Fitting a nanobody to a DUF7344 domain

The helical site on this DUF7344 domain-containing protein from Halobacteriales mixes a tryptophan and several aliphatic side chains with histidines, arginines and acidic residues. A binder has to cover the nonpolar patches without leaving the neighboring polar groups buried and unpaired. All structures and binding effects described here were predicted by computation, and none was measured experimentally.

Target sequence: MTHGVDEATVRDKRLEDAGIDSNRLGDALDDPHCQYLLQYLRDTTGSASISDCATYVVSQITDSPQEEVSDDVLRRVQTWFYHGQLPMLDEHGVVEFDPDSRTVRLADDSPV

Starting nanobody: QVKLEESGGGLVQAGGSLRLSCAASGRTQGVYYMGWFRQTPGKERELVAAIYIGSGYTHYADSVKGRFTISRDNAKSTVYLQMNSLKPEDTAVYYCAAFDLITFEEYWGPGTQVTVSS

The predicted pose of the binder on its target:
């Protein structure tokens, strides 16, 4: 049983119950980096840095120890988190992204 | 490997419009984000607009919101930037960028000059 398929179905239902347009947001949330990011944030008390989020996500996607993730890869992933993924999740009330401090947390009333 | 080629730059008067295109070719299966950045001499490259290729979600810099629109074609191999109500401060070299979320490789086009005269 694949992890992403089951969780995506449950998540889409919760988004619809909350009145959120699940078509666009649900497609983005099926992205493995988004799934790992949200998994990390659910397990983190308070805010996490973009750097810690990127390290976790890359290690999960590559199935590699976090200490083996290169600085170049982390820099690139943080850039696209900062400009794309985190603003999207923030706009839809999934996370609270602070671009000045470069930190993120799950929103208190996150639908996911 | 992914190749990016920009087109559509040029000279335009303030208040005018331009449409930039960025064609992606090669191994594009993992390219999930594409966007436009711009740079003026002596300044860092700044984001203008980005699009999440799968969902079509878009993000814009505050300075261009309401004036610029990023979009993609049906094949998801070309990304466009429609630039309306252009101002002299929009003058810059515009770069197309793509990010492959599977390989974590970042790709850049050679850039296209946009010049807005007053």
């Amino acid at each position: 049983m694949t992890h992403g398929v089951d969780e995506a179905t449950v998540r889409d239902k919760r988004l619809e119950d909350a009145g959120i347009d699940s078509n666009r947001l649900g497609d983005a949330l099926d992205d493995p980096h988004c799934q790992y990011l949200l998994q990390y944030l659910r397990d983190t008390t308070g805010s996490a840095s973009i750097s810690d989020c990127a390290t976790y996500v890359v290690s999960q996607i590559t199935d590699s120890p976090q200490e083996e993730v290169s600085d170049d890869v982390l820099r690139r992933v943080q850039t696209w988190f900062y400009h794309g993924q985190l603003p999207m999740l923030d706009e839809h009330g999934v996370v609270e992204f602070d671009p000045d401090s470069r930190t993120v947390r799950l929103a208190d009333d996150s639908p996911v | 490997q992914v190749k990016l080629e920009e087109s559509g730059g040029g000279l335009v008067q303030a208040g005018g419009s331009l449409r930039l295109s960025c064609a992606a070719s090669g191994r594009t299966q993992g390219v999930y984000y594409m966007g436009w950045f711009r740079q003026t001499p002596g300044k860092e490259r700044e984001l203008v607009a980005a699009i999440y290729i799968g969902s079509g979600y878009t993000h814009y810099a505050d300075s261009v919101k309401g004036r610029f629109t990023i979009s993609r074609d049906n094949a998801k191999s070309t990304v466009y930037l429609q630039m309306n109500s252009l101002k002299p401060e929009d003058t810059a070299v515009y770069y197309c960028a793509a990010f492959d979320l599977i390989t974590f490789e970042e790709y850049w086009g050679p850039g296209t000059q946009v010049t807005v005269s007053s």

Numbering is sequential along each chain and follows no antibody scheme. At the start, binder Tyr33, Phe37, Ala97 and Phe99 surrounded target Trp80. In CDR2, Tyr52 hydrogen-bonded to target Asp31, and in CDR3, Phe104 lay against target Val58, Ile61, Val73 and Val77. Each trial was compared with the parent sequence, the best design up to that point.

Trial 1 put leucine in place of Phe99 in CDR3 and ranked about level, so it was not kept. The ring had reached target Arg76, Val77 and Trp80, whereas leucine reached only Trp80. New contacts elsewhere, including a hydrogen bond from binder Tyr52 to target Gln85, may have compensated.

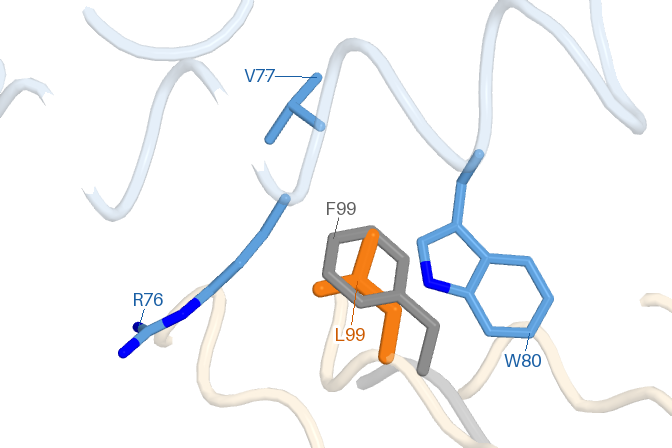
Leucine (orange) in place of Phe99 (gray), with target Arg76, Val77 and Trp80 (blue). The close-ups each come from a single predicted structure, whose polar contacts are dashed; the discussion ignores those that don't recur across predictions.

Trial 2, asparagine in place of Tyr33 in CDR1, was predicted to stabilize the complex greatly. Asparagine still met target Trp80 but gave up Gln85. Binder Tyr52 left target Ala28 for Gly84 and Gln85, hydrogen-bonding to the Gly84 backbone. A smaller neutral side chain may have eased crowding beside the indole ring. This became the parent sequence.

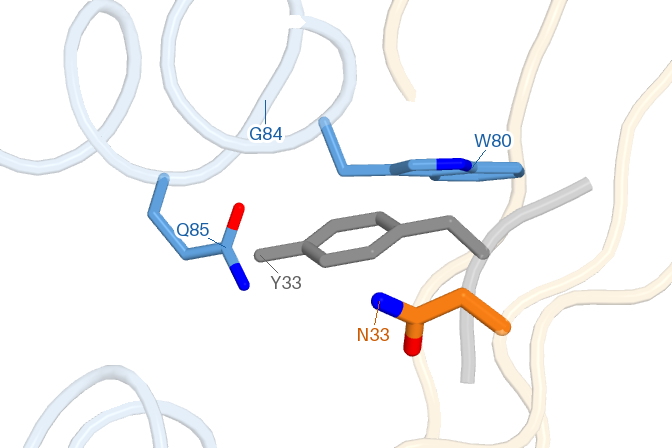
Asparagine in place of Tyr33, with target Trp80, Gly84 and Gln85.

Trial 3 combined asparagine in place of Ser55 with phenylalanine in place of Tyr57, both in CDR2, and the ranking hardly moved. Position 55 loosened its contact with target Asp27, while the ring at 57 stayed on target Met88 and exchanged Gly84 for Ala28. The tyrosine hydroxyl seemed dispensable here. Neither mutation was retained.

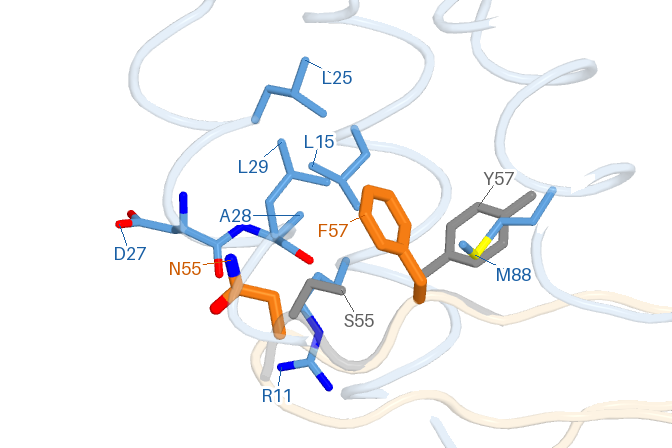
Asparagine in place of Ser55 and phenylalanine in place of Tyr57, with the old binder overlaid on the new pose near target Asp27, Ala28 and Met88.

Trial 4, leucine in place of Gly35 in CDR1 and methionine in place of Leu101 in CDR3, ranked lower. Methionine touched target His33 and Trp80 but lacked the earlier backbone hydrogen bond to His33. Position 35 went from grazing target Trp80 to grazing His83. The nanobody shifted, possibly to accommodate the added bulk, and its Tyr52 lost target Gly84 and Gln85.

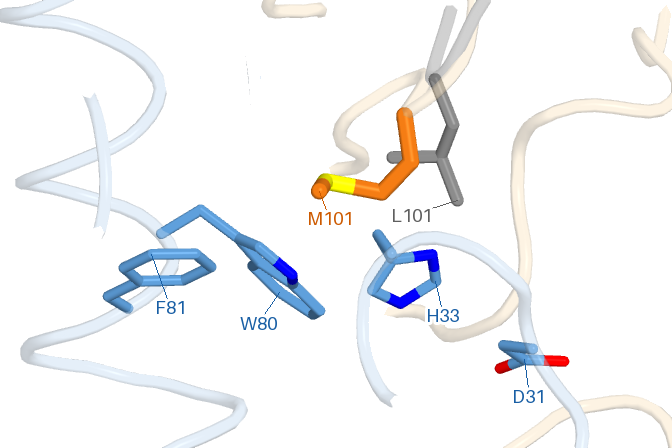
Methionine in place of Leu101, with target His33 and Trp80.

Trial 5 placed arginine in place of Tyr52 and valine in place of Ile102, and was predicted to destabilize the complex greatly. Arginine formed a salt bridge with target Asp31 but abandoned tyrosine's packing against Trp80, Gly84 and Gln85 and its hydrogen bonds to the target backbone. Valine, in CDR3, lost a marginal contact with target Ile61. The new charge pair apparently could not repay these losses.

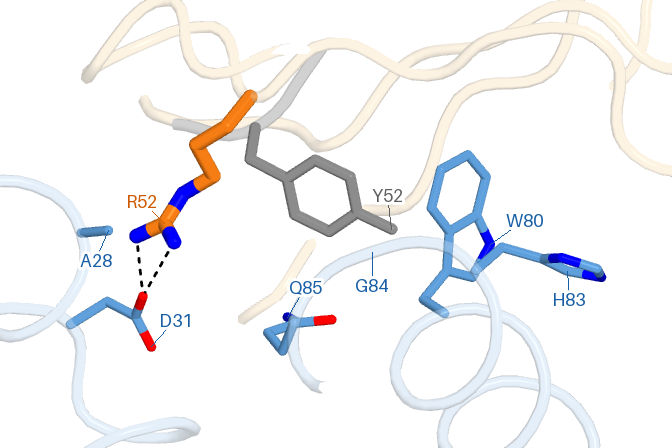
Arginine in place of Tyr52, with target Asp31, Trp80, Gly84 and Gln85.

Trial 6, arginine in place of both Leu101 and Glu105 in CDR3, ranked far lower. Leucine had rested on target His33, and glutamate had brushed target Arg76. No reliable pose emerged, so repulsion from that arginine remained a conjecture.

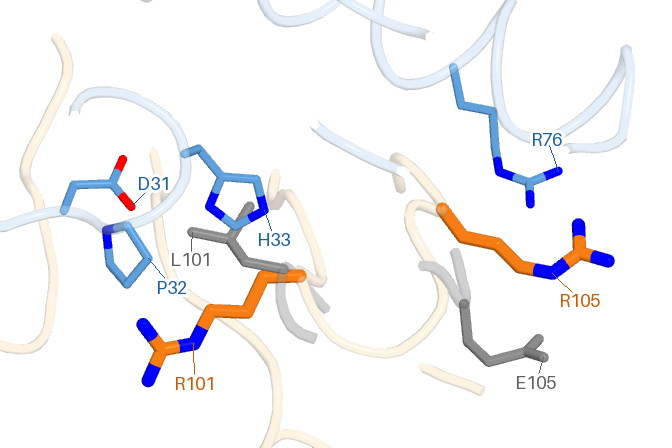
Arginine in place of Leu101 and Glu105, with target Asp31, His33 and Arg76.

Trial 7 paired lysine in place of Tyr57 with tyrosine in place of Leu101, and the ranking fell sharply. The original residues had contacted target Gly84 and Met88, and His33, respectively. A charged chain may cover methionine poorly, but the variant's placement was too uncertain to test that idea.

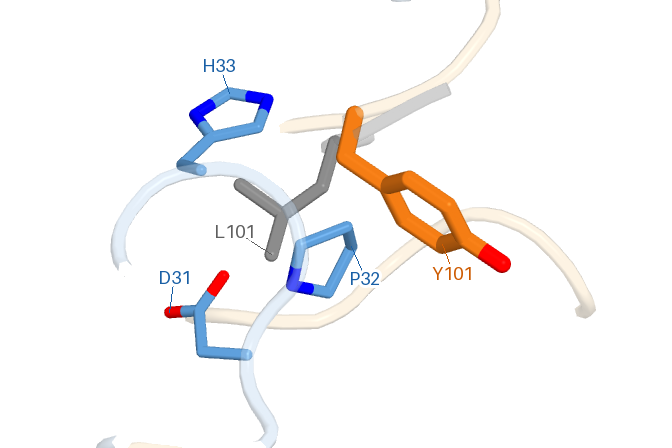
Tyrosine in place of Leu101, overlaid on the earlier pose near target Asp31, Pro32 and His33.

Trial 8, tryptophan in place of Asn33 and leucine in place of Tyr52, brought a large predicted destabilization. Position 33 still met target Trp80, but leucine kept only target Gly84 and had no hydroxyl for tyrosine's hydrogen bonds. Binder His59 also lost its bond to the backbone of target His83. Renewed crowding, lost polar contacts or both could have been responsible.

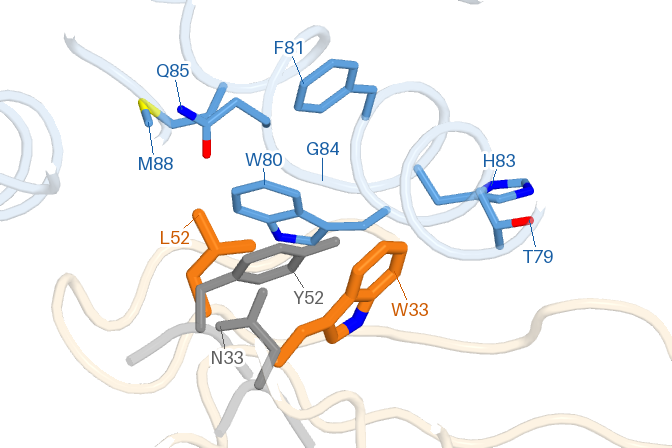
Tryptophan in place of Asn33 and leucine in place of Tyr52, with target Trp80, His83, Gly84 and Gln85.

Trial 9, serine in place of Gly30 in CDR1, ranked far lower. Neither residue consistently touched the target, so direct contacts offered no explanation. The pose moved, separating binder Tyr52 from target Gly84 and binder Ser55 from target Asp27. Glycine may permit a loop shape that serine disfavors.

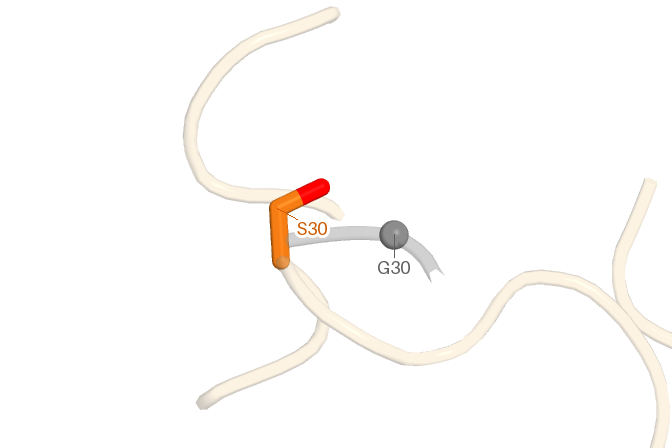
Serine in place of Gly30, with no target residue near enough to draw.

Trial 10 introduced threonine in place of Ser55 and arginine in place of Tyr57, and fell far below the parent sequence. Serine had contacted target Asp27, and tyrosine target Gly84 and Met88. The variant could not be placed with confidence, although the outcome again suggested that a cation substitutes poorly for the ring at 57.

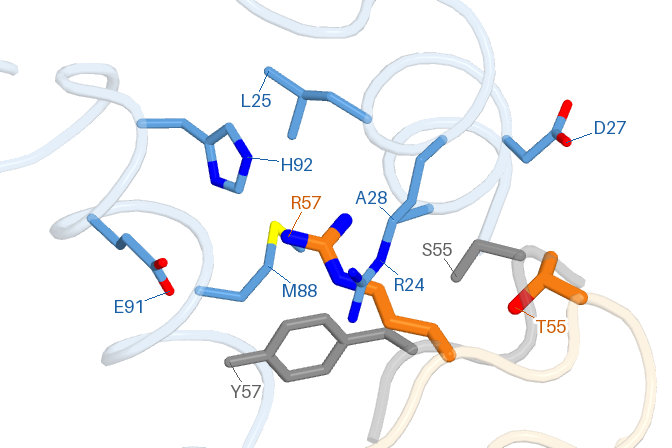
Threonine in place of Ser55 and arginine in place of Tyr57, overlaid on the earlier pose near target Arg24, Asp27, Met88 and Glu91.

Trial 11, threonine in place of Leu101, left the ranking essentially unchanged and was not kept. Threonine preserved both the packing and the backbone hydrogen bond with target His33, suggesting that leucine's larger nonpolar surface was unnecessary.

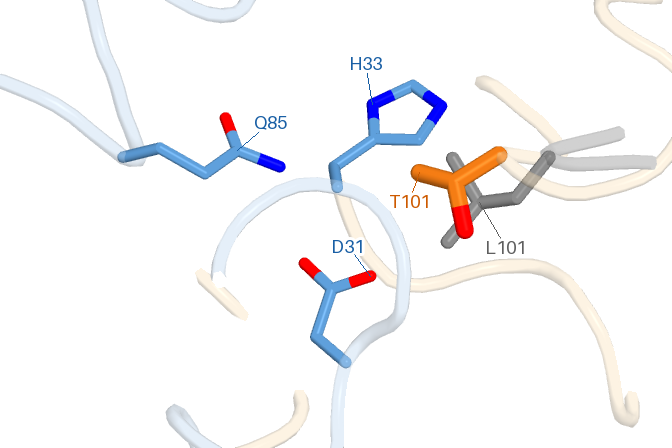
Threonine in place of Leu101, with target Asp31, His33 and Gln85.

Trial 12, isoleucine in place of Gly35 and aspartate in place of Phe99, was predicted to destabilize the complex. Aspartate gained a salt bridge to target Arg76 but lost Val77 and Trp80. Isoleucine found no lasting partner, and the nanobody changed position. Uncovering nonpolar surface and filling the space at 35 were both plausible costs.

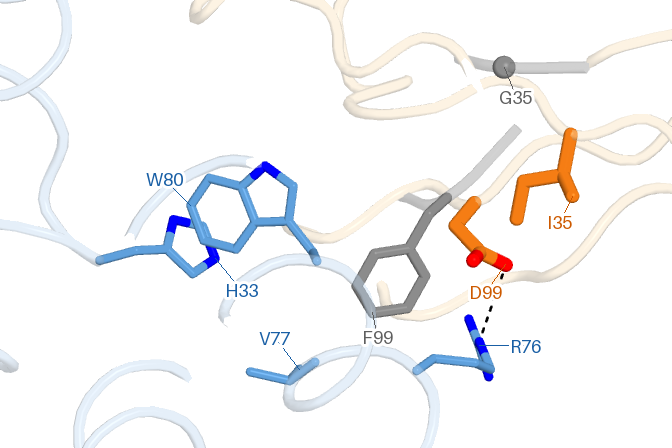
Isoleucine in place of Gly35 and aspartate in place of Phe99, with target Arg76, Val77 and Trp80.

Trial 13, lysine in place of Gly54 in CDR2 and serine in place of Leu101, ranked higher. Lysine lay against target Asp27, which glycine had only skimmed. Their opposite charges may have helped, though no salt bridge appeared. Serine preserved the contacts with target His33, and binder Asn33 gained a hydrogen bond to target Gln85. The mutations were not tested separately, and both entered the parent sequence.

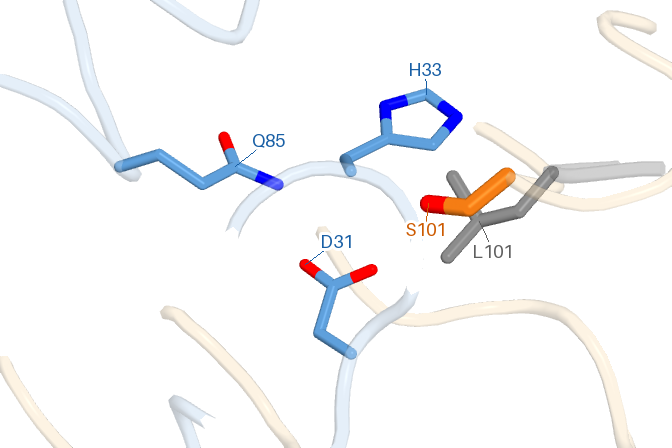
Serine in place of Leu101, with target Asp31, His33 and Gln85.

Trial 14 tested aspartate in place of Asn33 and ranked lower. Both residues touched target Trp80 and hydrogen-bonded to Gln85, so the contacts did not explain the drop. Removing water from a carboxylate beside the indole may cost more than doing so for an amide.

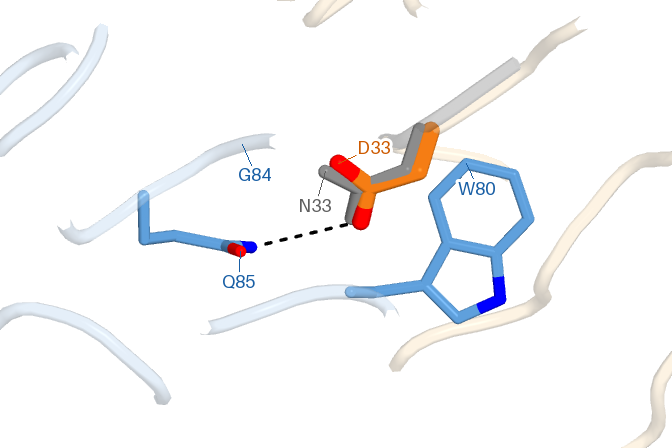
Aspartate in place of Asn33, with target Trp80, Gly84 and Gln85.

Trial 15, asparagine in place of Gly35, was roughly neutral and was set aside. It made fuller contact with target Trp80, but binder Asn33 lost target Trp80 and Gln85, and binder Tyr52 lost its hydrogen bond to target Asp31. Gains and losses seemed to cancel.

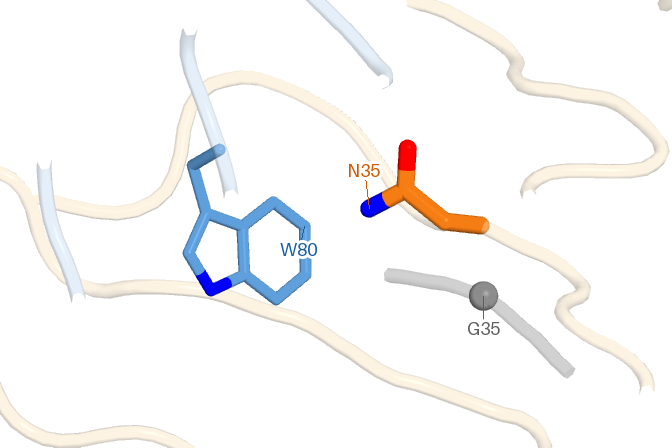
Asparagine in place of Gly35, with target Trp80.

Trial 16, asparagine in place of Ser55 and leucine in place of Phe104, was predicted to stabilize the complex. Asparagine kept the contacts that serine by then made with target Arg24 and added a hydrogen bond to its backbone. Leucine retained target Ile61, Val73 and the backbone hydrogen bond to Arg76, while releasing His33, Val58, Thr62 and Val77. The added bond or an easier fit at 104 may have helped, but neither mutation was isolated. Both were kept.

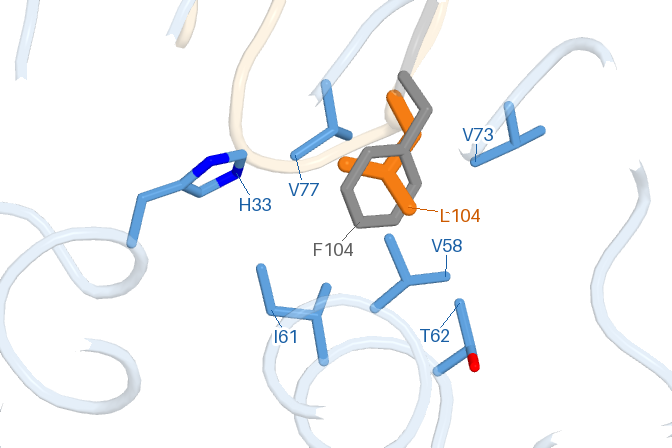
Leucine in place of Phe104, with target Val58, Ile61, Val73 and Val77.

This was the best design overall, carrying Asn33, Lys54, Asn55, Ser101 and Leu104. It ranked far higher than the start, and its interface was predicted with confidence.

Final nanobody: QVKLEESGGGLVQAGGSLRLSCAASGRTQGVYNMGWFRQTPGKERELVAAIYIKNGYTHYADSVKGRFTISRDNAKSTVYLQMNSLKPEDTAVYYCAAFDSITLEEYWGPGTQVTVSS

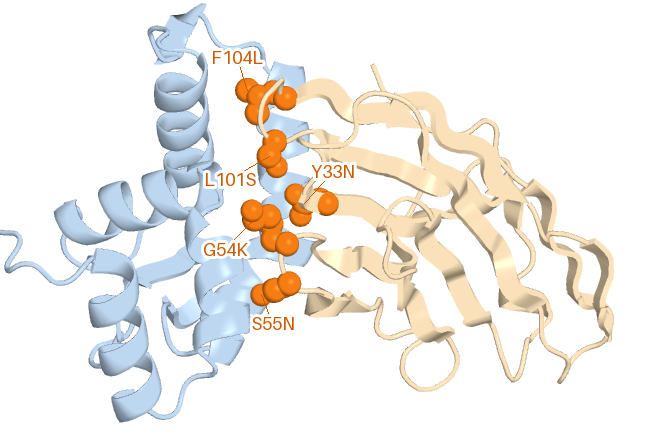
The final complex, with the target pale blue, the binder pale orange and the mutated side chains as orange spheres.

Taken together, the predictions favored surrounding target Trp80 with binder Phe37, Ala97, a nonpolar residue at 99 and a compact neutral amide at 33, the only gain traced to a single mutation. They favored tyrosine at binder position 52, between target Asp31 and Gln85, and an aromatic ring at 57 over target Met88, although the evidence came from paired mutations. Binder Leu47 and His59 covered target His83 and were never varied.

Around that core, the favored binder had lysine at 54 beside target Asp27, asparagine at 55 beside target Arg24 and leucine at 104 against target Ile61 and Val73. Serine or threonine sufficed at 101, preserving the backbone bond to target His33. The predictions argued against serine at 30 and a negative charge at 33. Less certainly, they also disfavored bulky aliphatic residues at 35, cations at 57, long or aromatic side chains at 101, and trading ring packing at 52 or 99 for a salt bridge.